Side-chain changes in an antibody against a DUF6429 protein

The target was a bacterial DUF6429 domain-containing protein.

Target sequence: MEEKIKELTLLLMYLTSFTERGYDVKKAWKGYDFDIMNNLDEQGFINSGRNRNKSVVITEDGEKYAEELIKKYGVEQ

Starting antibody Fv, with VH and VL each numbered sequentially: VH: EVQLVESGGGLVQPGGSLRLSCAASGFELEYYSLNWVRQAPGKGLEWVSWINTNGKKMYYADSVKGRFTISRDNAKNSLSLQMNSLRDEDTAVYYCARGLLSADSKSRNVWGQGTTVTVSS VL: DIQMTQSPSSVSASVGDRVTITCRASQGIDNWLAWYQQKPGKAPKFLIYAASSLASGVPSRFSGSGSGTDFTLTISSLQPEDFATYYCLQPHSHPLTFGGGTKVEIK

The predicted pose of the binder on its target:
């Protein structure tokens, strides 16, 4: 259950991700469960940065894992 | 314009050390994981090392583990490769590259032009 | 580690020929395979990602196929500018590994 919630959190972050002008990385807003966000950061799937930003970067590893989760859960658009 | 530029190559004797640098321009390095890839004369491409966006996770090819150290300085927009205990087989052109893990991104892949390291007695 | 076996090591072909290059992974990598083109003295050029998707600016005569362990790069009608060496790369798992390369020579 906890692992599934973490997976679905990353997948949701990816599916609702945005880019800022001048950048080609995907970002997501902070606001999910603190322990889950920390775990995803520790695993290298997101990068919270050093600043008090309201958003995080979804890393290359995070995007790769999210694409696997899309296939796993059949969330093709 | 997005660019990666390697520097620090040269001639060194076996057992010596050399530090390569890669300067990024046109983008903020802190958002990207980065790679070193090398190519020996007349040979194929060999992935050498990878570092994540914040510098806390690193991987190395078995051929360089314990001898090479990848690092980054996001404030200076630069990537480095410290190469110790150099061997003849380390002779190669060294490229820095971003976007190798982003297999689903059309525009994220960027390579430098390379810097040459020659290890010769 | 995942080994990438690329074949043939070289091919000689004429302009207009269909050229096929294969890459085999030592274990399953789904569609996590990229193809690169490299000309002498130049950095590699990104050609195909996710086994079959063309990178930006790549001519439609290039195509990729495969999943799992067996992958193919096809040049449907070889052009003079396609003289180069081609590499596959698996970005599925660390350590990243390239195939040994295929040199395409135009006769």

Nothing was measured in a laboratory: all structures were predicted, and each outcome was judged from the computed interface.

The first variant carried VH S33Y in CDR-H1 and was predicted to be damaging. VH Ser33 had hydrogen-bonded to Glu60 on a target helix, and with tyrosine there the antibody could not be placed reliably. A bulky ring probably did not fit where the small hydroxyl had served.

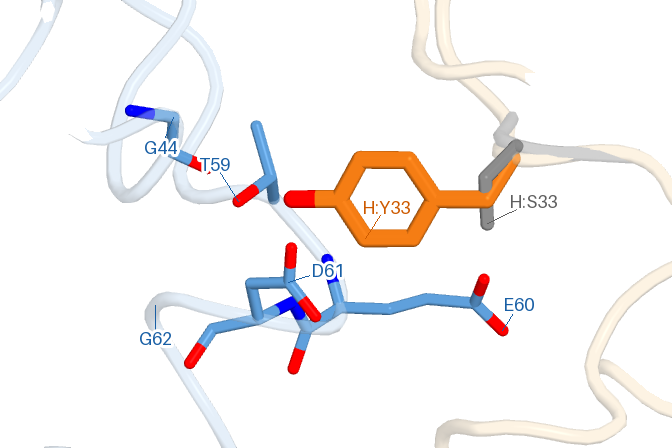
VH S33Y laid onto the parent's pose near target Thr59, Glu60 and Asp61, with the old side chain gray, the new one orange and target residues blue. Each close-up shows one of several predicted models, with close polar atoms joined by dashes; the discussion ignores those that don't recur across predictions.

Combining VH R108F in CDR-H3 with VL S93W in CDR-L3 made the modelled interface deteriorate sharply. VH Arg108 had rested against target Asp24, hydrogen-bonded to its backbone and formed a salt bridge with target Glu63, while VL Ser93 had only grazed target Lys64. No dependable complex emerged. Losing a positive charge between acidic residues was a plausible cause, but the added tryptophan could also have contributed.

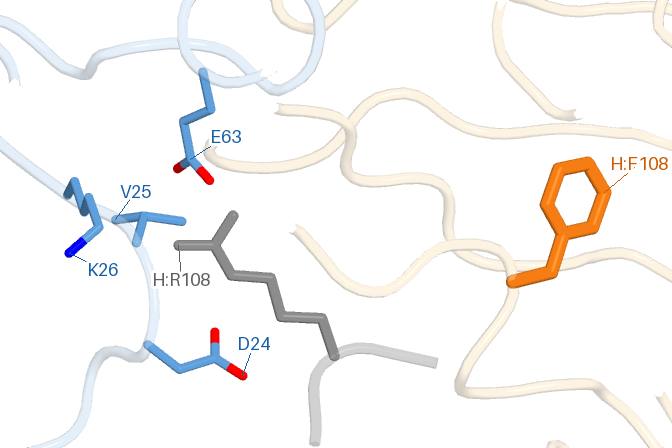
VH R108F laid onto the parent's pose, with target Asp24, Val25, Lys26 and Glu63.

VH R108K was predicted to be tolerated. Lysine kept none of the arginine's steady contacts with target Asp24 and Glu63, suggesting that a positive charge near this acidic patch mattered more than exact bonding geometry. Like every variant that merely matched the parent sequence, it was not carried forward.

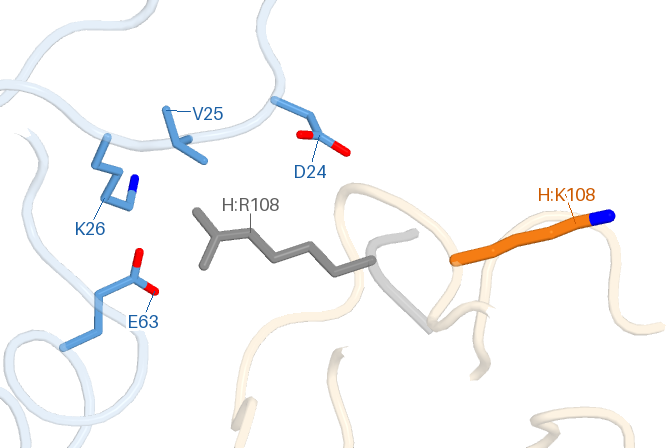
VH R108K beside target Asp24, Val25, Lys26 and Glu63.

With VH Y32K in CDR-H1, the modelled interface deteriorated. VH Tyr32 had lain against Asp24 and Val25 in a target loop and hydrogen-bonded to that aspartate, whereas the lysine variant had no trustworthy placement. Although its charge complemented the target, a flexible lysine apparently could not replace the broad packing surface of a ring.

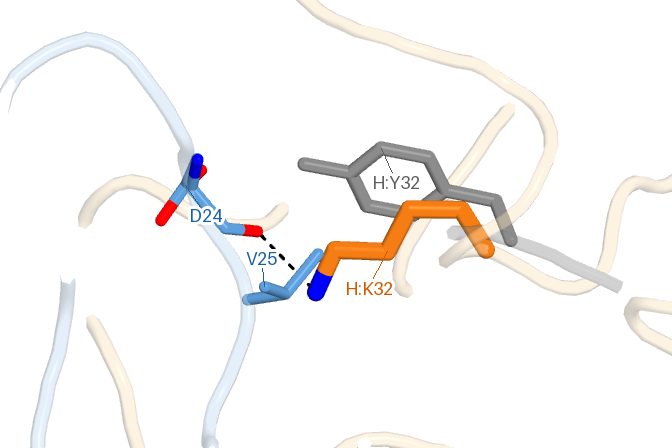
VH Y32K with target Asp24 and Val25.

The charge reversal VH R108E was predicted to be damaging. The arginine had engaged target Asp24 and Glu63, and with glutamate the antibody's position became uncertain. Since lysine had been accepted here, repulsion between carboxylates was a likely explanation.

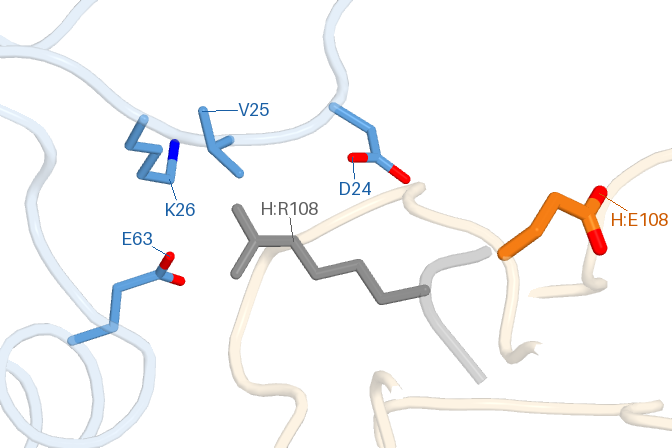
VH R108E near target Asp24, Val25, Lys26 and Glu63.

Next came VH N54S in CDR-H2, and the modelled interface deteriorated. VH Asn54 had only brushed target Asp41 and Asn47, yet serine left no convincing docked arrangement. Such faint contacts did not explain the result.

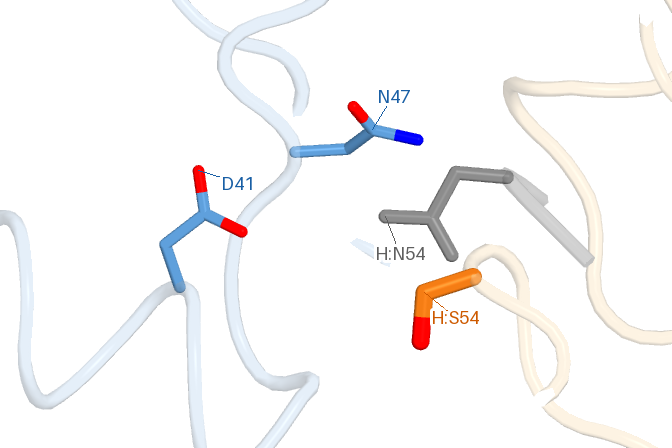
VH N54S with target Asp41 and Asn47.

At the neighboring position, VH T53D left the modelled interface about as good as before. Like threonine, aspartate hydrogen-bonded to target Asn47 and packed against it and target Thr59, both in loops. The backbone of VH Glu30 gained a hydrogen bond to target Asn47, while VH Tyr31 lost its packing with target Tyr23 and Val25. These effects may have cancelled.

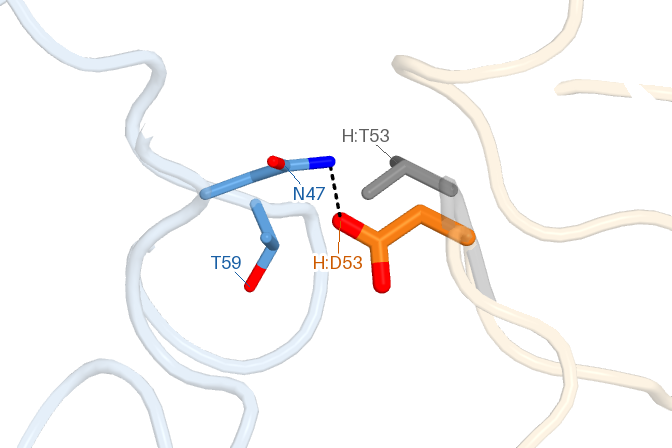
VH T53D with target Asn47 and Thr59.

VH D104Y in CDR-H3 was predicted to be advantageous. VH Asp104 had held a negative charge close to target Glu63, whereas tyrosine lay against target Glu67, a helical turn further along. Relief of repulsion, perhaps helped by the new packing, seemed to outweigh a lost contact between VH Tyr31 and target Val25. This variant became the parent sequence.

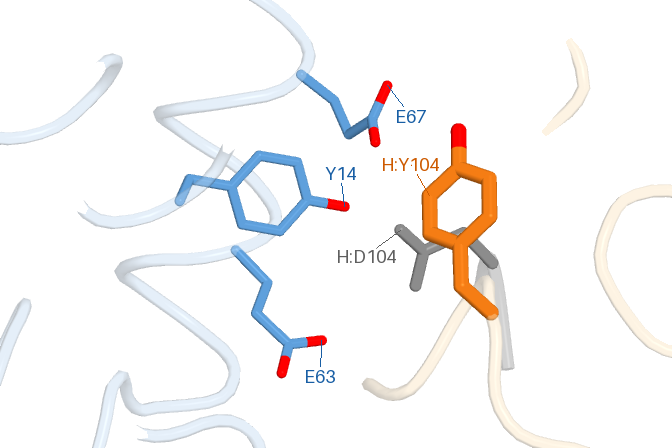
VH D104Y among target Tyr14, Glu63 and Glu67.

On that background, VH L101I in CDR-H3 was predicted to be tolerated. Leucine and isoleucine both packed against target Glu60, and a backbone hydrogen bond to that glutamate passed from VH Ser102 to VH Gly99. VH Tyr104 lost its contact with target Glu67 at no evident net cost, hinting that its main value lay in replacing the aspartate.

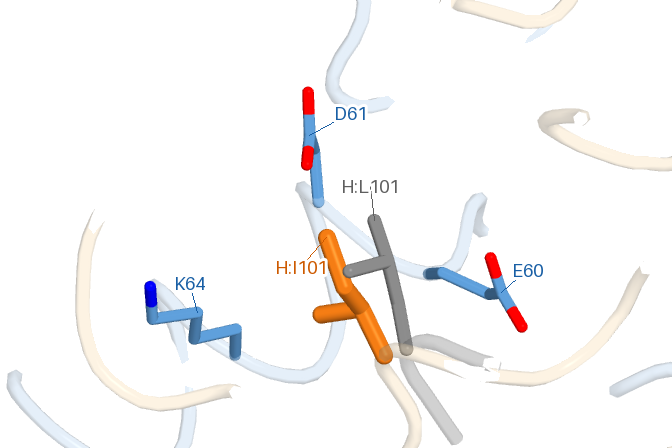
VH L101I with target Glu60, Asp61 and Lys64.

The modelled interface neither improved nor deteriorated with VH E28Y in CDR-H1. VH Glu28 had hydrogen-bonded to and packed against target Tyr23, which the new tyrosine scarcely reached. That contact therefore appeared dispensable.

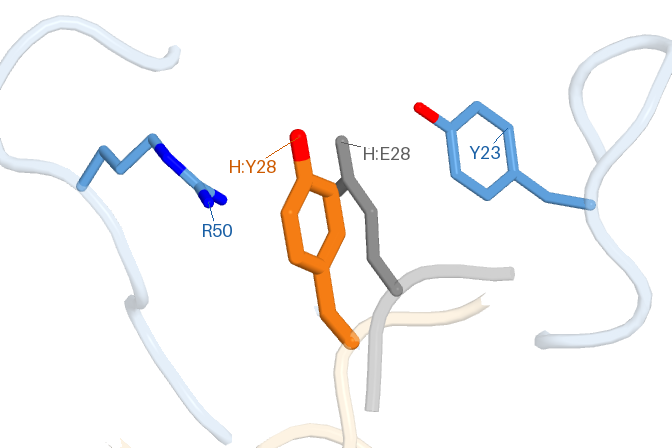
VH E28Y near target Tyr23 and Arg50.

VH S107R in CDR-H3 and VL W32Y in CDR-L1 were together predicted to be tolerated. Arginine, like serine, only skimmed target Asp24, so a nearby opposite charge did not guarantee a salt bridge. VL Trp32 had covered target Lys64 and Glu67, and the smaller tyrosine retained only the lysine contact.

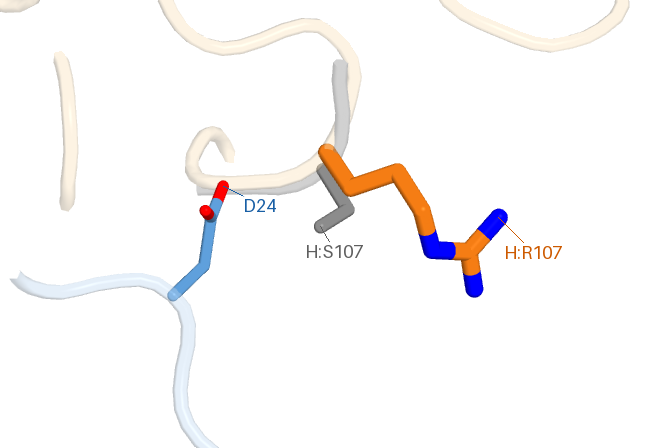
VH S107R beside target Asp24.

When VH S33H was paired with VH N54R, the modelled interface deteriorated. In the parent sequence, VH Ser33 lightly touched target Glu60, as VH Asn54 did target Asp41 and Asn47. The variant could not be docked with confidence. Both side chains had grown, making crowding possible, but their effects could not be separated.

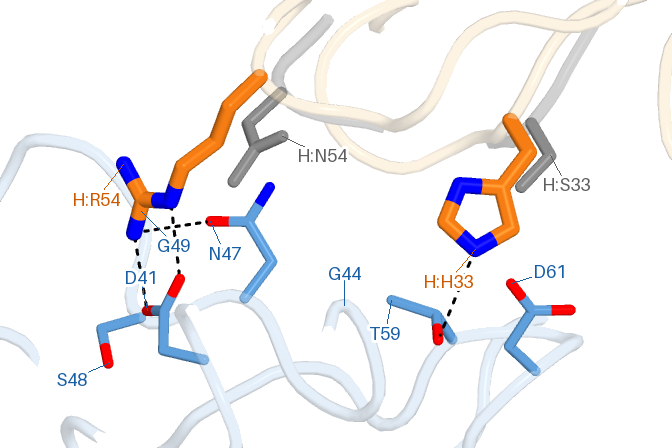
VH S33H and N54R with target Asp41, Gly44, Asn47, Thr59 and Asp61.

The pair VH Y32F and VH T53S was predicted to be strongly advantageous, and the antibody shifted on the target. VH Phe32 kept the tyrosine's packing against target Val25. VH Ser53 stayed against target Thr59 but exchanged the threonine's hydrogen bond to target Asn47 for one to the backbone of target Gly44. It also bonded to target Asp61 through both its hydroxyl and its backbone.

Elsewhere, VH Glu30 gained a hydrogen bond to target Asn47, and VH Tyr31 settled against target Val25 and Asn47. Contacts were lost between VH Trp50 and target Asp61, VL Asp30 and target Lys71, and VL Pro91 and target Lys64. Trimming a hydroxyl and a methyl group may have let the VH loops seat more favorably, though neither change could be credited alone. Both entered the parent sequence.

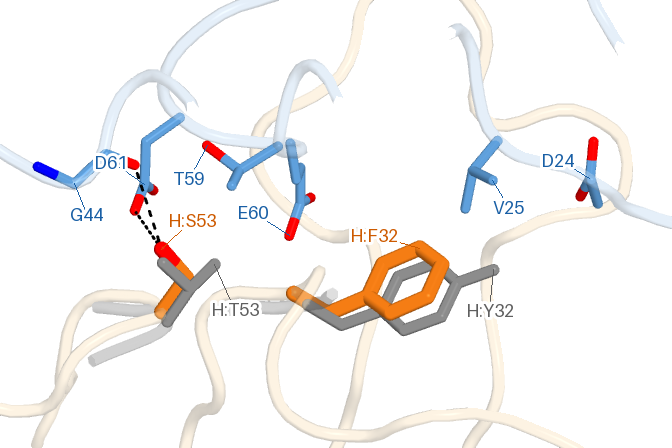
VH Y32F and T53S, with the old antibody laid onto the new pose, near target Asp24, Val25, Gly44, Thr59, Glu60 and Asp61.

With VH L100F in CDR-H3, the modelled interface improved. The backbone of VH Leu100 had hydrogen-bonded to target Glu60, which phenylalanine hardly touched, so the benefit was probably indirect. VH Phe32 moved its packing from target Val25 to Glu60, VH Asn54 came against target Gly44, and VL Asp30 regained its salt bridge with target Lys71. Meanwhile VL Asn31 lost a hydrogen bond to that lysine, and VH Arg108 stopped packing against target Asp24. The larger ring may have adjusted how the loops sat together. The change was kept in the parent sequence.

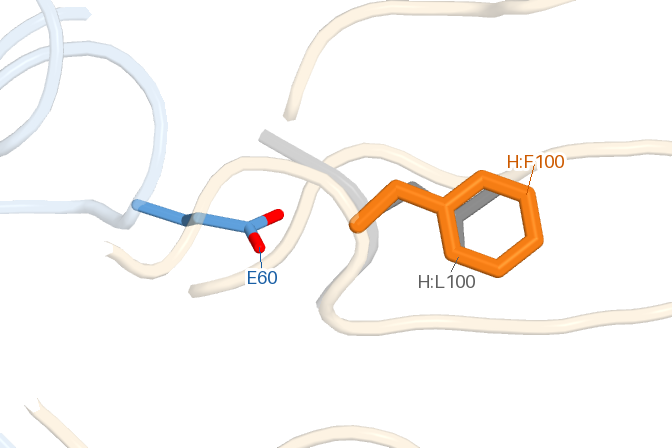
VH L100F beside target Glu60.

Adding a hydroxyl to that ring, VH F100Y, was predicted to be severely damaging. Where phenylalanine had made little contact, tyrosine packed against target Glu60 and Lys64, hydrogen-bonded to target Asp61, and bonded through its backbone to target Glu60. VH Phe32 also regained target Val25. However, VH Leu101 lost its packing and backbone hydrogen bond with target Glu60, and VH Asn54 no longer packed against target Gly44. Satisfying the hydroxyl may have displaced neighbors whose contacts were worth more than the new ones.

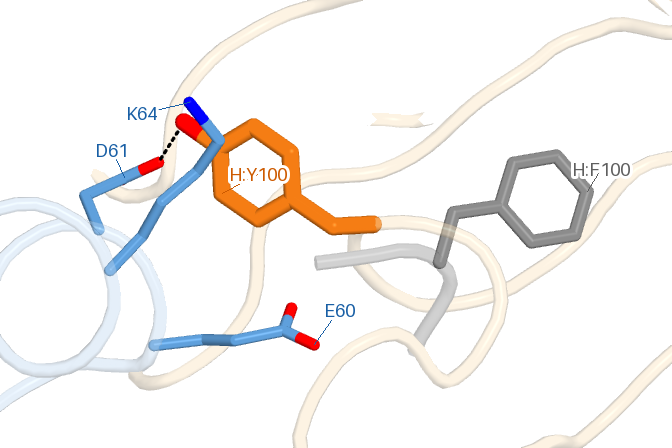
VH F100Y with target Glu60, Asp61 and Lys64.

VH K106Q in CDR-H3 made no appreciable difference to the modelled interface. Neither lysine nor glutamine contacted the target consistently, so this particular positive charge seemed unnecessary.

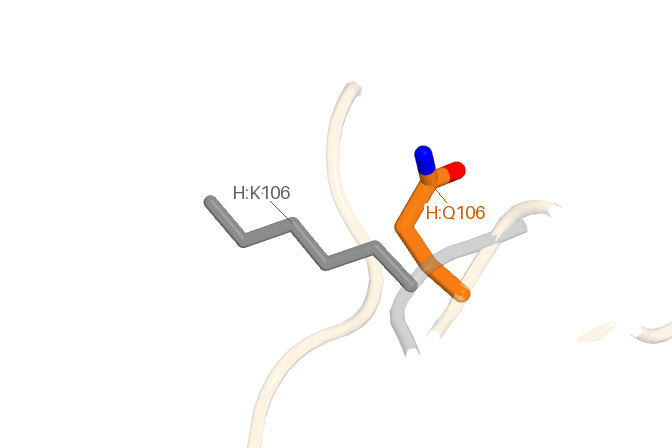
VH K106Q, with no target residue close enough to be drawn.

A variant with VH N54V and VH R108L was predicted to be highly damaging, and it yielded no reliable complex. By this stage VH Asn54 hydrogen-bonded to the backbone of target Asp41 and Glu42 and lay against target Gly44. VH Arg108 formed salt bridges with target Asp24 and Glu63 and bonded to the former's backbone. Hydrocarbon side chains could supply none of these polar interactions, which probably explained the outcome, although each change's share was unknown.

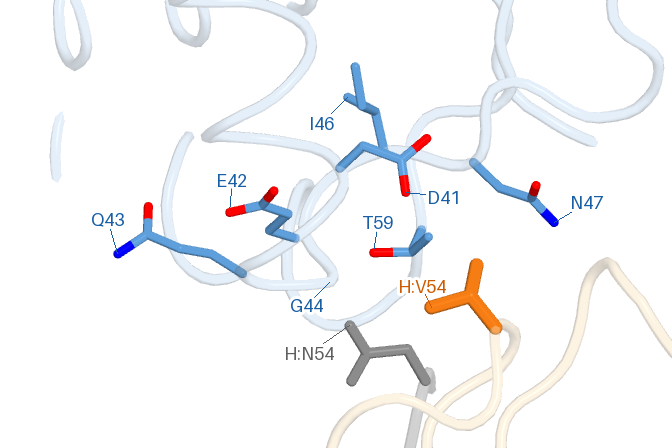
VH N54V near target Asp41, Glu42, Gly44 and Asn47.

With VH L101T and VH Y104R together, the modelled interface held level. Threonine kept the leucine's backbone bond to target Glu60 and its packing against target Lys64, and replaced packing on the glutamate with a hydrogen bond. VH Tyr104 had lain against target Lys26 and Glu63 and hydrogen-bonded to the latter, while arginine instead packed and formed a salt bridge with target Glu67. VH Ala103 gained contact with target Glu67 and VH Ser105 bonded to target Asp24, but VH Ser102 lost its hydrogen bonds to target Glu60. The exchange appeared even, and the parent sequence stood.

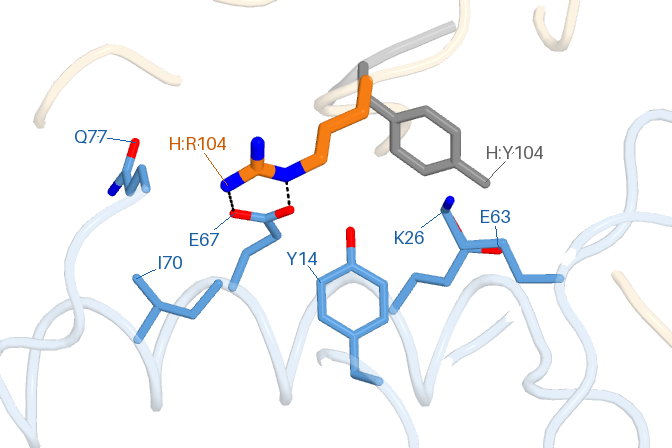
VH Y104R among target Tyr14, Lys26, Glu63 and Glu67.

The best design overall carried VH Y32F, T53S, L100F and D104Y, with VL unchanged. Its interface was confidently modelled and greatly improved over the start.

Final sequence: VH: EVQLVESGGGLVQPGGSLRLSCAASGFELEYFSLNWVRQAPGKGLEWVSWINSNGKKMYYADSVKGRFTISRDNAKNSLSLQMNSLRDEDTAVYYCARGFLSAYSKSRNVWGQGTTVTVSS VL: DIQMTQSPSSVSASVGDRVTITCRASQGIDNWLAWYQQKPGKAPKFLIYAASSLASGVPSRFSGSGSGTDFTLTISSLQPEDFATYYCLQPHSHPLTFGGGTKVEIK

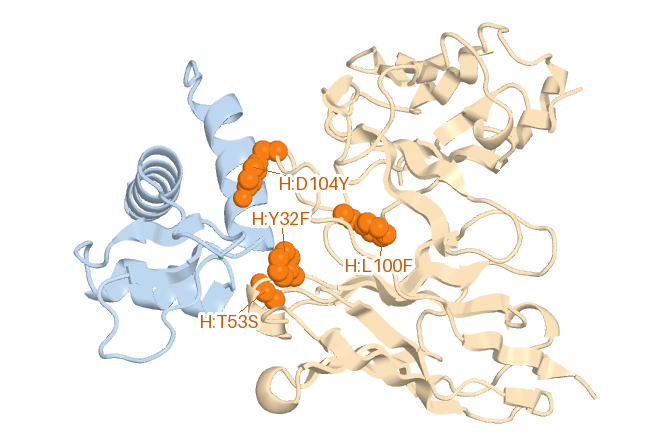
The whole final complex, with the target pale blue, the antibody pale orange and the side chains that differ from the start as orange spheres.

The predictions favored a binder that surrounded target Glu60 and Asp61 with hydrogen bonds, supplied by VH Ser33, Ser53 and Ser102 and by nearby backbone, including that of VH Leu101. Around these they favored aromatic packing from VH Tyr31 and Phe32, and phenylalanine over leucine or tyrosine at VH position 100. The amide of VH Asn54 suited the backbone of target Asp41 and Glu42, with VH Lys56 pairing with that glutamate. Near target Asp24 and Glu63, they favored a positive charge at VH position 108 and tyrosine over aspartate at VH position 104, where arginine also served alongside VH L101T. VL Asp30, Trp32 and His92 completed the modelled interface along target Lys64, Glu67 and Lys71.

The predictions disfavored acidic side chains at VH positions 104 and 108, bulk at VH position 33, lysine in place of the ring at VH position 32, and a ring hydroxyl at VH position 100. Every variant that replaced VH Asn54 or removed the positive charge at VH position 108 was predicted to be damaging.